Researcher: The target is an HTH luxR-type domain-containing protein from Enterobacterales.

Target sequence: MLNSFQSWPLRSLFPELSESQFRAAALYALGTSNREAASICCITESAIKKHLARSREALGLEDLASLRTLFNCRMLAGLYATIAELPSKSNPAVLSAV

Starting minibinder: SVERMIEIIEELAELAEKRVEKLEKAEDVDEARKKALQFAVSVMKFVLEVLGIAAKEQENKEELEEKVEEIKERADELEERLEALN

Structure prediction before any mutation:
């Protein structure tokens, strides 16, 4: 089980999303099926689909493919910038270069 | 794709190893830099956990699961190396 989503630093890169929306979006973006995500989150597949739709709306996106792209790009850009020391200031959460 | 994401995370782990090595060679420990790398390693470990789950549904699941596990071990070693810095 992925038990610590609520306190996870990655969530700070997605202030637009509730905890449930973030959890569903992350599982979707990284390739987990909605059926499996529902099992992991202990909710229905319908509830997962609702969280994904709300995530898309909160981010102003037209489809789920765009949600996956935005999520992964923002996440990867943040990881890369942090590891590579970009920018040199102590504000790694600013890295939302999607 | 799951396979492409695993490859990207592997590349990031390699970069992180180089950055940890640089930090280990420095005369003084840059605490802000240490914490930033600890954050990045913790995010990579979360991503690897999810990718391991997603890999089970892929045609080449044995290969992907093996790669994920290998990278997880590298991330665990990075975490230990960072903790050892003072």
């Amino acid at each position: 089980m992925l038990n610590s989503f609520q306190s996870w630093p990655l969530r700070s890169l997605f202030p637009e999303l509730s905890e449930s929306q973030f959890r569903a979006a992350a599982l979707y973006a990284l390739g987990t099926s909605n059926r499996e995500a529902a099992s992991i989150c202990c909710i229905t597949e319908s509830a997962i689909k609702k969280h994904l739709a709300r995530s898309r709306e909160a981010l102003g996106l037209e489809d789920l493919a765009s949600l996956r792209t935005l999520f992964n790009c923002r996440m990867l850009a943040g990881l890369y910038a942090t590891i590579a020391e970009l920018p040199s200031k102590s504000n790694p959460a600013v890295l939302s270069a999607v | 794709s799951v396979e492409r994401m695993i490859e990207i995370i592997e590349e990031l782990a390699e970069l992180a190893e180089k950055r940890v090595e640089k930090l280990e060679k420095a005369e003084d420990v840059d605490e802000a830099r240490k914490k930033a790398l600890q954050f990045a390693v913790s995010v990579m470990k979360f991503v690897l956990e999810v990718l391991g789950i997603a890999a089970k549904e892929q045609e080449n699941k044995e290969e992907l699961e093996e790669k994920v596990e290998e990278i997880k071990e590298r991330a665990d070693e990075l975490e230990e190396r960072l903790e050892a810095l003072n």

Modeller: All structures and binding outcomes here are computed, not measured.

Researcher: Is R33N likely to gain or lose affinity?

Modeller: Likely to lose a great deal. The binder's Arg33, in helix 2, forms a salt bridge with target Glu85 and hydrogen bonds to the backbone of target Thr82 and Ile83. Asparagine, short and neutral, keeps no stable contact, and nearby packing against target Ile83 thins. The starting design remains the incumbent, the best so far.

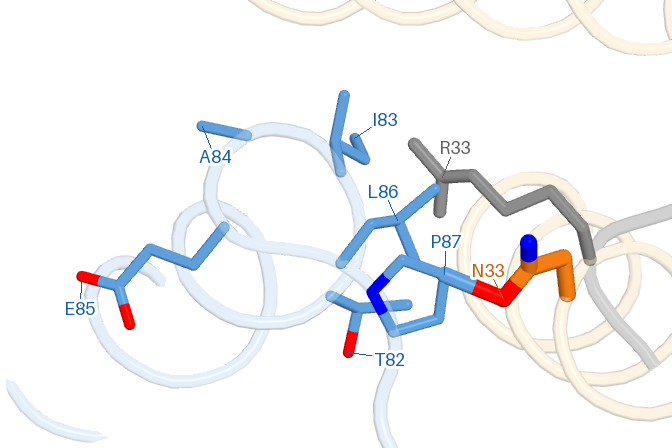
R33N near target Thr82, Ile83 and Glu85, with the old side chain gray, the new orange and the target blue. Dashes in these pictures mark polar contacts in a single prediction; the text goes by what most predictions agree on, which may be fewer bonds.

Researcher: R33Y: good idea or bad?

Modeller: Bad; predicted binding drops, though less than with asparagine. Tyrosine still reaches the target's Ile83 backbone and lies against its Glu85, but loses the salt bridge and the Thr82 bond. Reach seems to replace only part of what arginine offers.

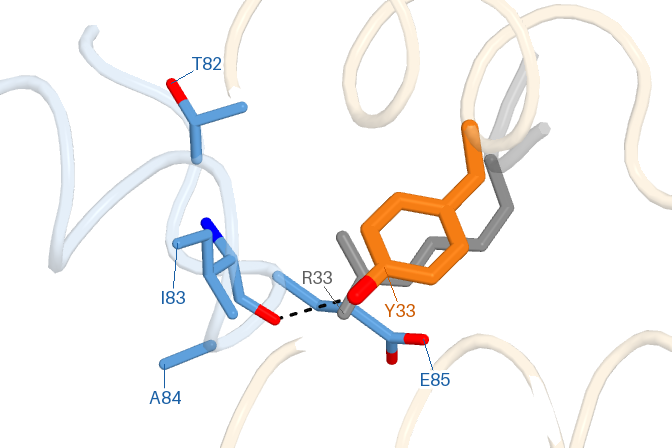
R33Y near target Thr82, Ile83 and Glu85.

Researcher: Does R33Q/E57Y affect binding?

Modeller: It seems to: modelled binding weakens sharply. Binder Gln33 gives up arginine's polar contacts and rests against target Leu86. At the other end of helix 2, Tyr57 hydrogen bonds to target Glu36, whereas glutamate bonded to target Ser33. Losing arginine is the likely cost, but these edits aren't separated.

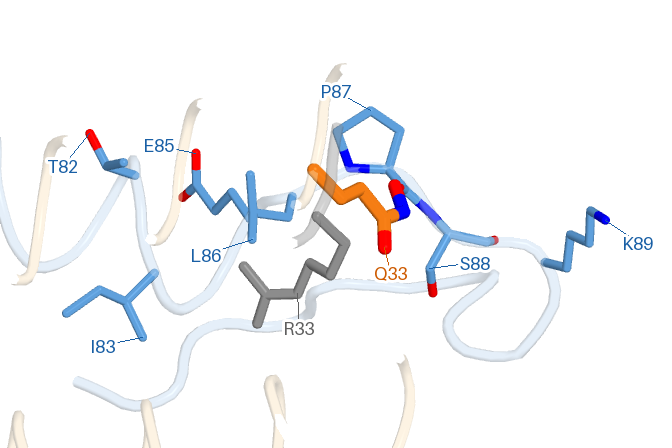
R33Q near target Glu85, Leu86 and Pro87.

Researcher: What does K22P do?

Modeller: Nothing, by the predictions. Binder Lys22, in helix 1, only grazes target Glu85, and proline has no lasting contact. Proline can disrupt a helix, but appears tolerated here. The incumbent stays.

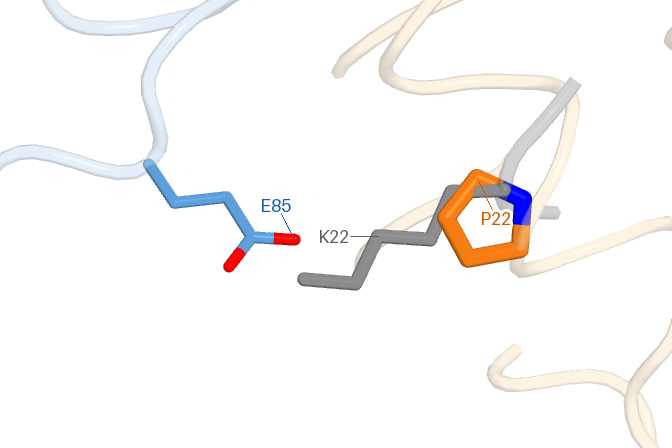
K22P near target Glu85.

Researcher: Does V2L/E57I improve binding, or is it a liability?

Modeller: It's a predicted liability. Binder position 2, in helix 1, only brushes the target with either residue. Isoleucine at 57 removes a like-charge pairing with target Glu36, but also the hydrogen bond to target Ser33. That may be a poor trade, though Leu2 could contribute.

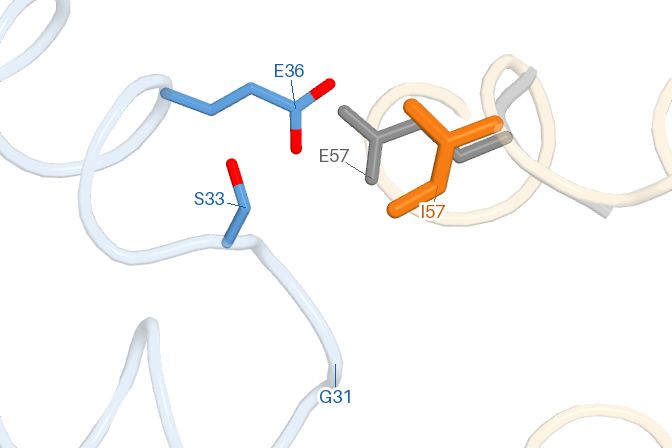
E57I near target Gly31, Ser33 and Glu36.

Researcher: Would F46R gain or lose affinity?

Modeller: It's expected to lose heavily, and no reliable bound arrangement emerges. Binder Phe46, midway along helix 2, sits against target Leu2 and Phe5. A charged side chain probably suits that greasy patch badly.

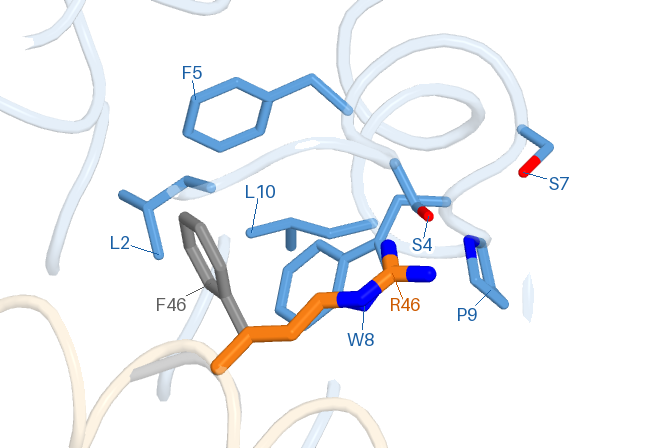
F46R overlaid on the incumbent's pose, near target Leu2, Phe5 and Leu10.

Researcher: Is F46L/E57D a good idea?

Modeller: No; predicted binding falls steeply, leaving the complex uncertain. Leucine keeps binder position 46 hydrophobic but lacks the broad ring, while aspartate shortens the side chain that reached target Ser33. This design alone can't apportion the loss.

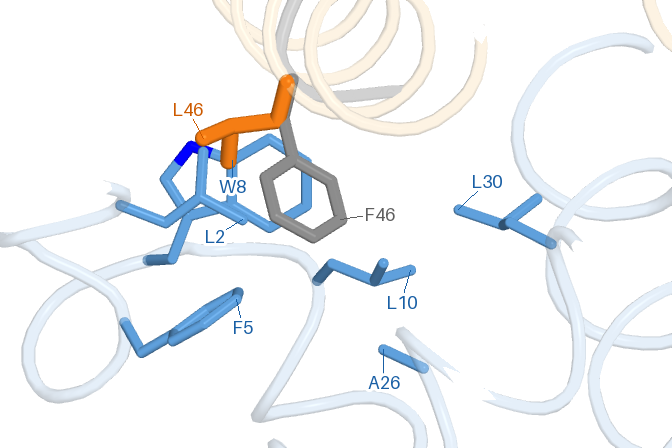
F46L overlaid on the incumbent's pose, near target Leu2, Phe5 and Trp8.

Researcher: Tell me whether I53V/E57D affects binding.

Modeller: It doesn't appear to in the predictions, so the incumbent stays. In binder helix 2, Val53 keeps isoleucine's contact with target Glu36 but loses target Ile40, and Asp57 drops the bond to target Ser33. That bond therefore looks dispensable, leaving the V2L/E57I decline unexplained. Tolerance of aspartate also points to F46L as the previous design's problem.

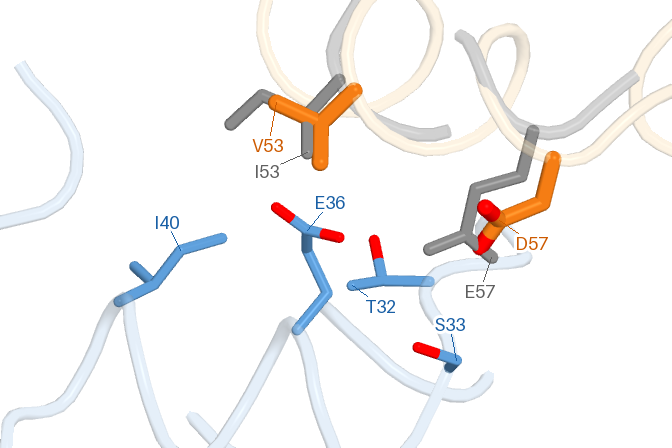
I53V/E57D near target Ser33, Glu36 and Ile40.

Researcher: A verdict on L12Y?

Modeller: Decline, and a large predicted one, with no dependable placement on the target. Binder Leu12, in helix 1, nestles against target Leu79, Tyr80 and Ile83. Tyrosine's larger ring and hydroxyl probably don't fit there.

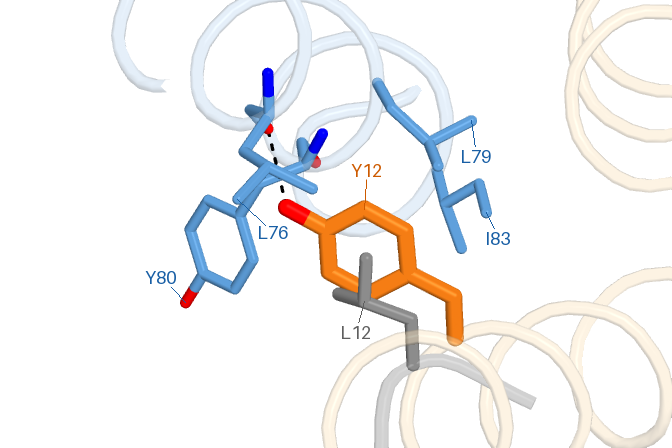
L12Y near target Leu76, Leu79, Tyr80 and Ile83.

Researcher: Is M44F/V50I an improvement or a liability?

Modeller: It improves predicted binding and becomes the incumbent. In binder helix 2, Phe44 covers target Leu79 and Ile83, as methionine did. Ile50 keeps valine's contacts with target Leu27 and Leu30 and adds Ala26. Binder Arg19 also gains a bond to the target's Ile83 backbone, while binder Leu12 loses touch with that residue. Fuller hydrophobic packing may explain the gain, but neither edit can be credited alone.

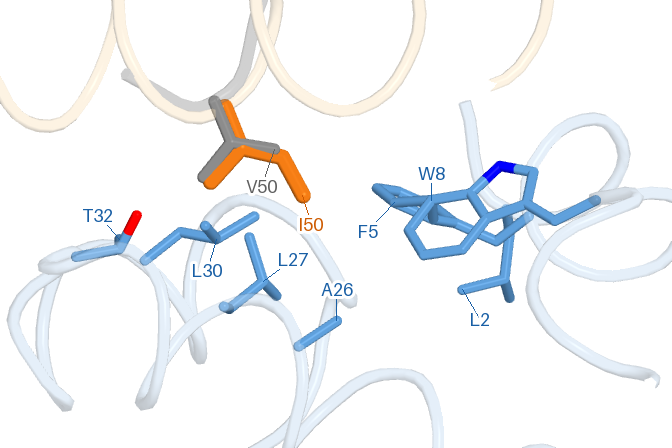
V50I near target Ala26, Leu27 and Leu30.

Researcher: Assess F46T/A54D: affinity gained or lost?

Modeller: Likely lost, by a wide margin, and the binding geometry is unresolved. Threonine removes the binder ring that now meets target Trp8, Leu10 and Ala26. Aspartate puts a charge where little Ala54, late in helix 2, fits against target Gly31. Either could hurt.

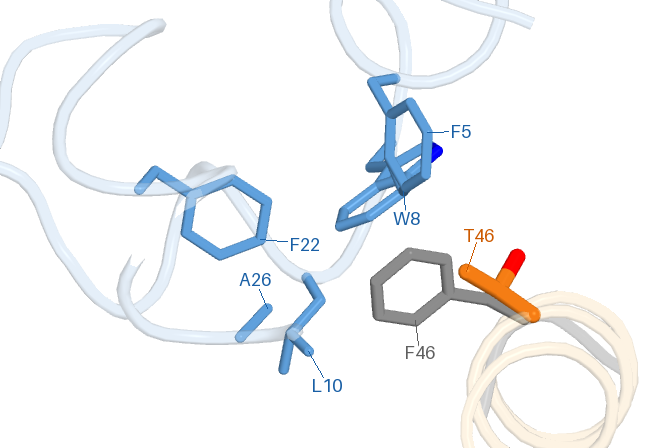
F46T overlaid on the incumbent's pose, near target Trp8, Leu10 and Ala26.

Researcher: Good idea or bad, R19K/K67R?

Modeller: Good; predicted affinity rises, and this is the new incumbent. Binder Lys19, in helix 1, still leans on target Ile83 but lacks arginine's backbone hydrogen bond. Binder position 67, in helix 3, has no consistent target contact before or after. The contacts don't explain this gain.

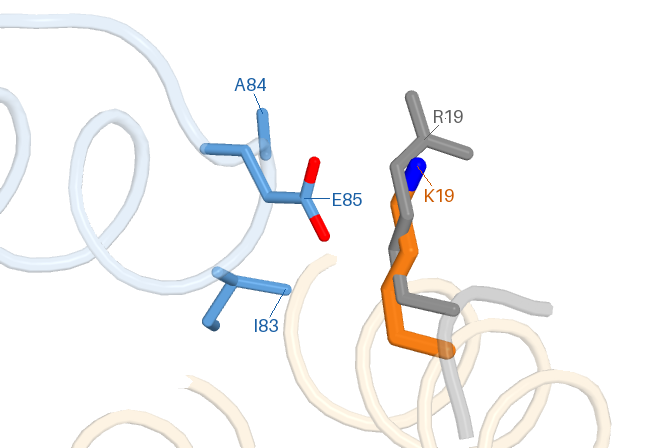
R19K near target Ile83, Ala84 and Glu85.

Researcher: Does L51N change binding?

Modeller: It seems to: computed binding is much weaker, with no trustworthy complex. Binder Leu51, in helix 2, presses on target Leu30. A polar amide is probably a poor partner for that hydrocarbon surface.

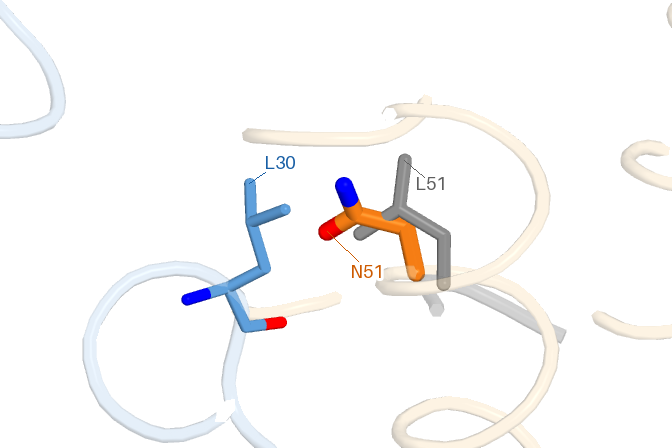
L51N overlaid on the incumbent's pose, near target Leu30.

Researcher: Sum up F39W.

Modeller: Improvement, as modelled, so it takes over as incumbent. Binder Phe39, in helix 2, touched target Pro9 and Val98. Tryptophan leaves Val98, spreads across the target's Pro9, Leu13, Gly78, Leu79 and Thr82, and hydrogen bonds to the Pro9 backbone. Its larger ring appears to fill spare room, while its ring NH provides a donor that phenylalanine lacks.

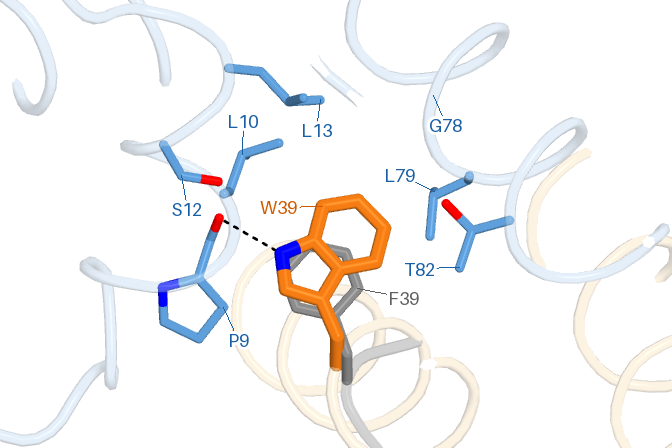
F39W near target Pro9, Leu13, Gly78, Leu79 and Thr82.

Researcher: Does I8T/L15Y help, or is it a liability?

Modeller: Neither; it's predicted to be neutral and isn't kept. In binder helix 1, Thr8 meets target Leu76 as isoleucine did. Tyr15 retains leucine's contacts with target Tyr80 and Ile83 and adds Ala84. Both sites may be forgiving, or the effects may cancel.

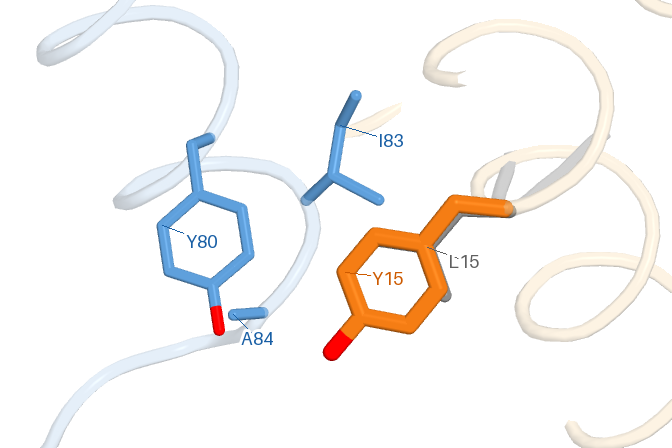
L15Y near target Tyr80, Ile83 and Ala84.

Researcher: Is A16E likely to raise or lower affinity?

Modeller: Likely to lower it greatly; the binder finds no convincing position. Its Ala16, in helix 1, lies against target Ile83. Glutamate presumably forces bulk and charge into a tight, nonpolar spot.

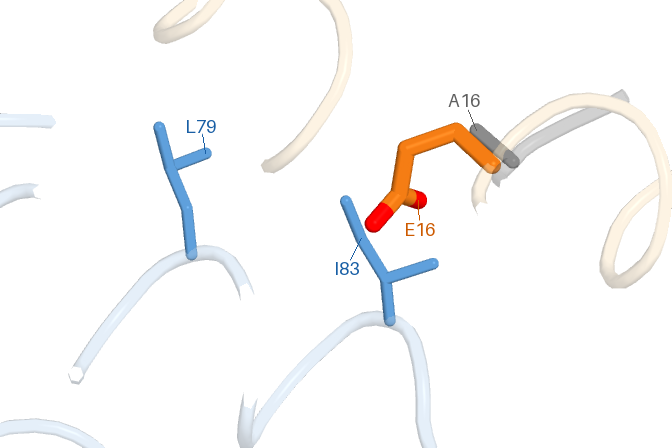
A16E overlaid on the incumbent's pose, near target Leu79 and Ile83.

Researcher: And R33N/F46V, good idea or bad?

Modeller: Bad; predicted binding drops a long way. Binder Asn33 again loses the salt bridge and backbone bonds. Binder Phe46 now spans target Phe5, Ser7, Leu10, Phe22 and Ala26, whereas valine reaches just Phe5 and Trp8. R33N was very costly alone, so valine's share is unclear.

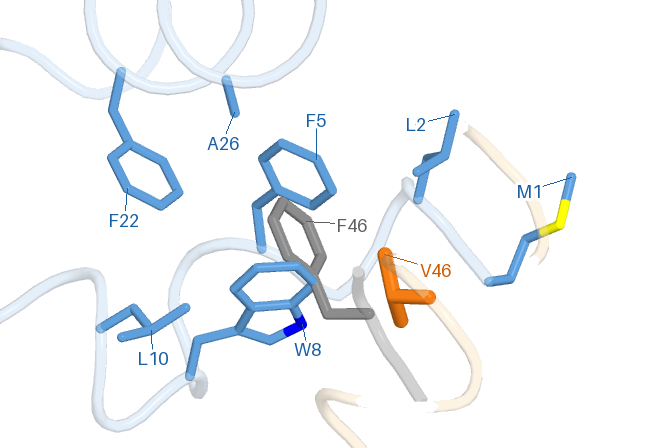
F46V near target Phe5, Trp8, Leu10, Phe22 and Ala26.

Researcher: Tell me whether L15W/F44Y affects binding.

Modeller: It seems to: predicted binding weakens severely, with no credible bound structure. Tryptophan adds bulk where binder Leu15 meets target Tyr80 and Ile83, and tyrosine adds a hydroxyl where binder Phe44 meets target Leu79 and Ile83. Crowding or a buried polar group could be responsible.

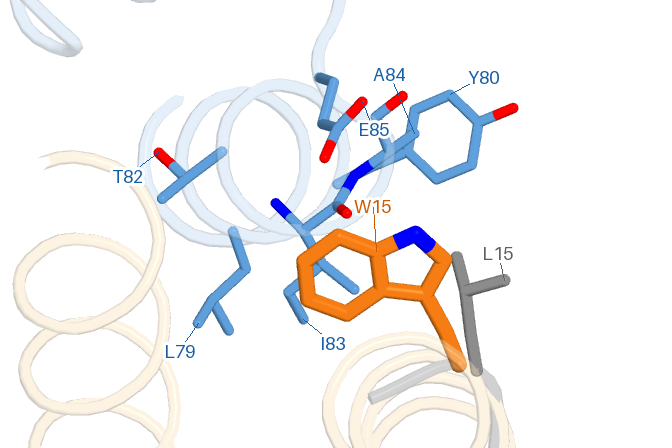
L15W overlaid on the incumbent's pose, near target Tyr80, Ile83 and Ala84.

Researcher: Which design is best overall?

Modeller: The one carrying R19K/F39W/M44F/V50I/K67R. It's predicted to bind far better than the start, with a confidently modelled interface.

Final sequence: SVERMIEIIEELAELAEKKVEKLEKAEDVDEARKKALQWAVSVFKFVLEILGIAAKEQENKEELEERVEEIKERADELEERLEALN

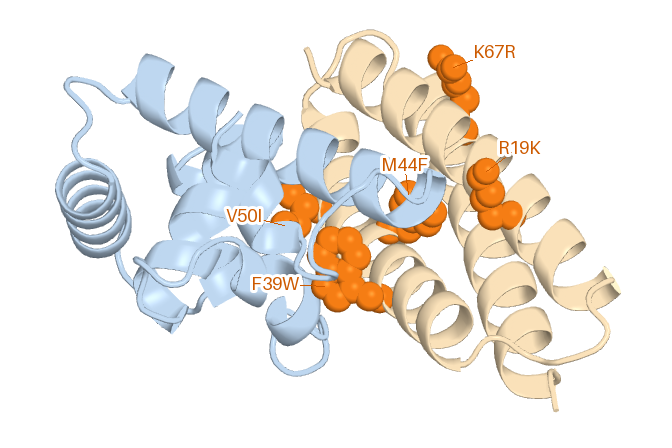
The final complex, with the target pale blue, the binder pale orange and the changed side chains as orange spheres.

Researcher: What does this target want from a binder?

Modeller: The predictions favor two helices presenting a closely fitted hydrophobic face. On binder helix 2, they favor Trp39 between target Pro9 and Leu79, Phe46 against target Phe5, Leu10 and Phe22, and Leu51 on target Leu30. Binder Phe44 and Ile50 are favored as a pair. On helix 1, Leu12 suits target Leu79 and Tyr80, and a small Ala16 suits target Ile83. Binder Arg33 supplies the main polar anchor, with the reach and charge to engage target Glu85 and the neighboring backbone. Binder Lys19 and Arg67 help together, for unclear reasons.

The predictions argue against replacing the binder's Arg33 or Phe46, putting polar or charged groups at 16 or 51, and adding tyrosine's bulk at 12. Binder positions 8, 22 and 53 look more accommodating, while 15 and 57 tolerate only some of the combinations tried.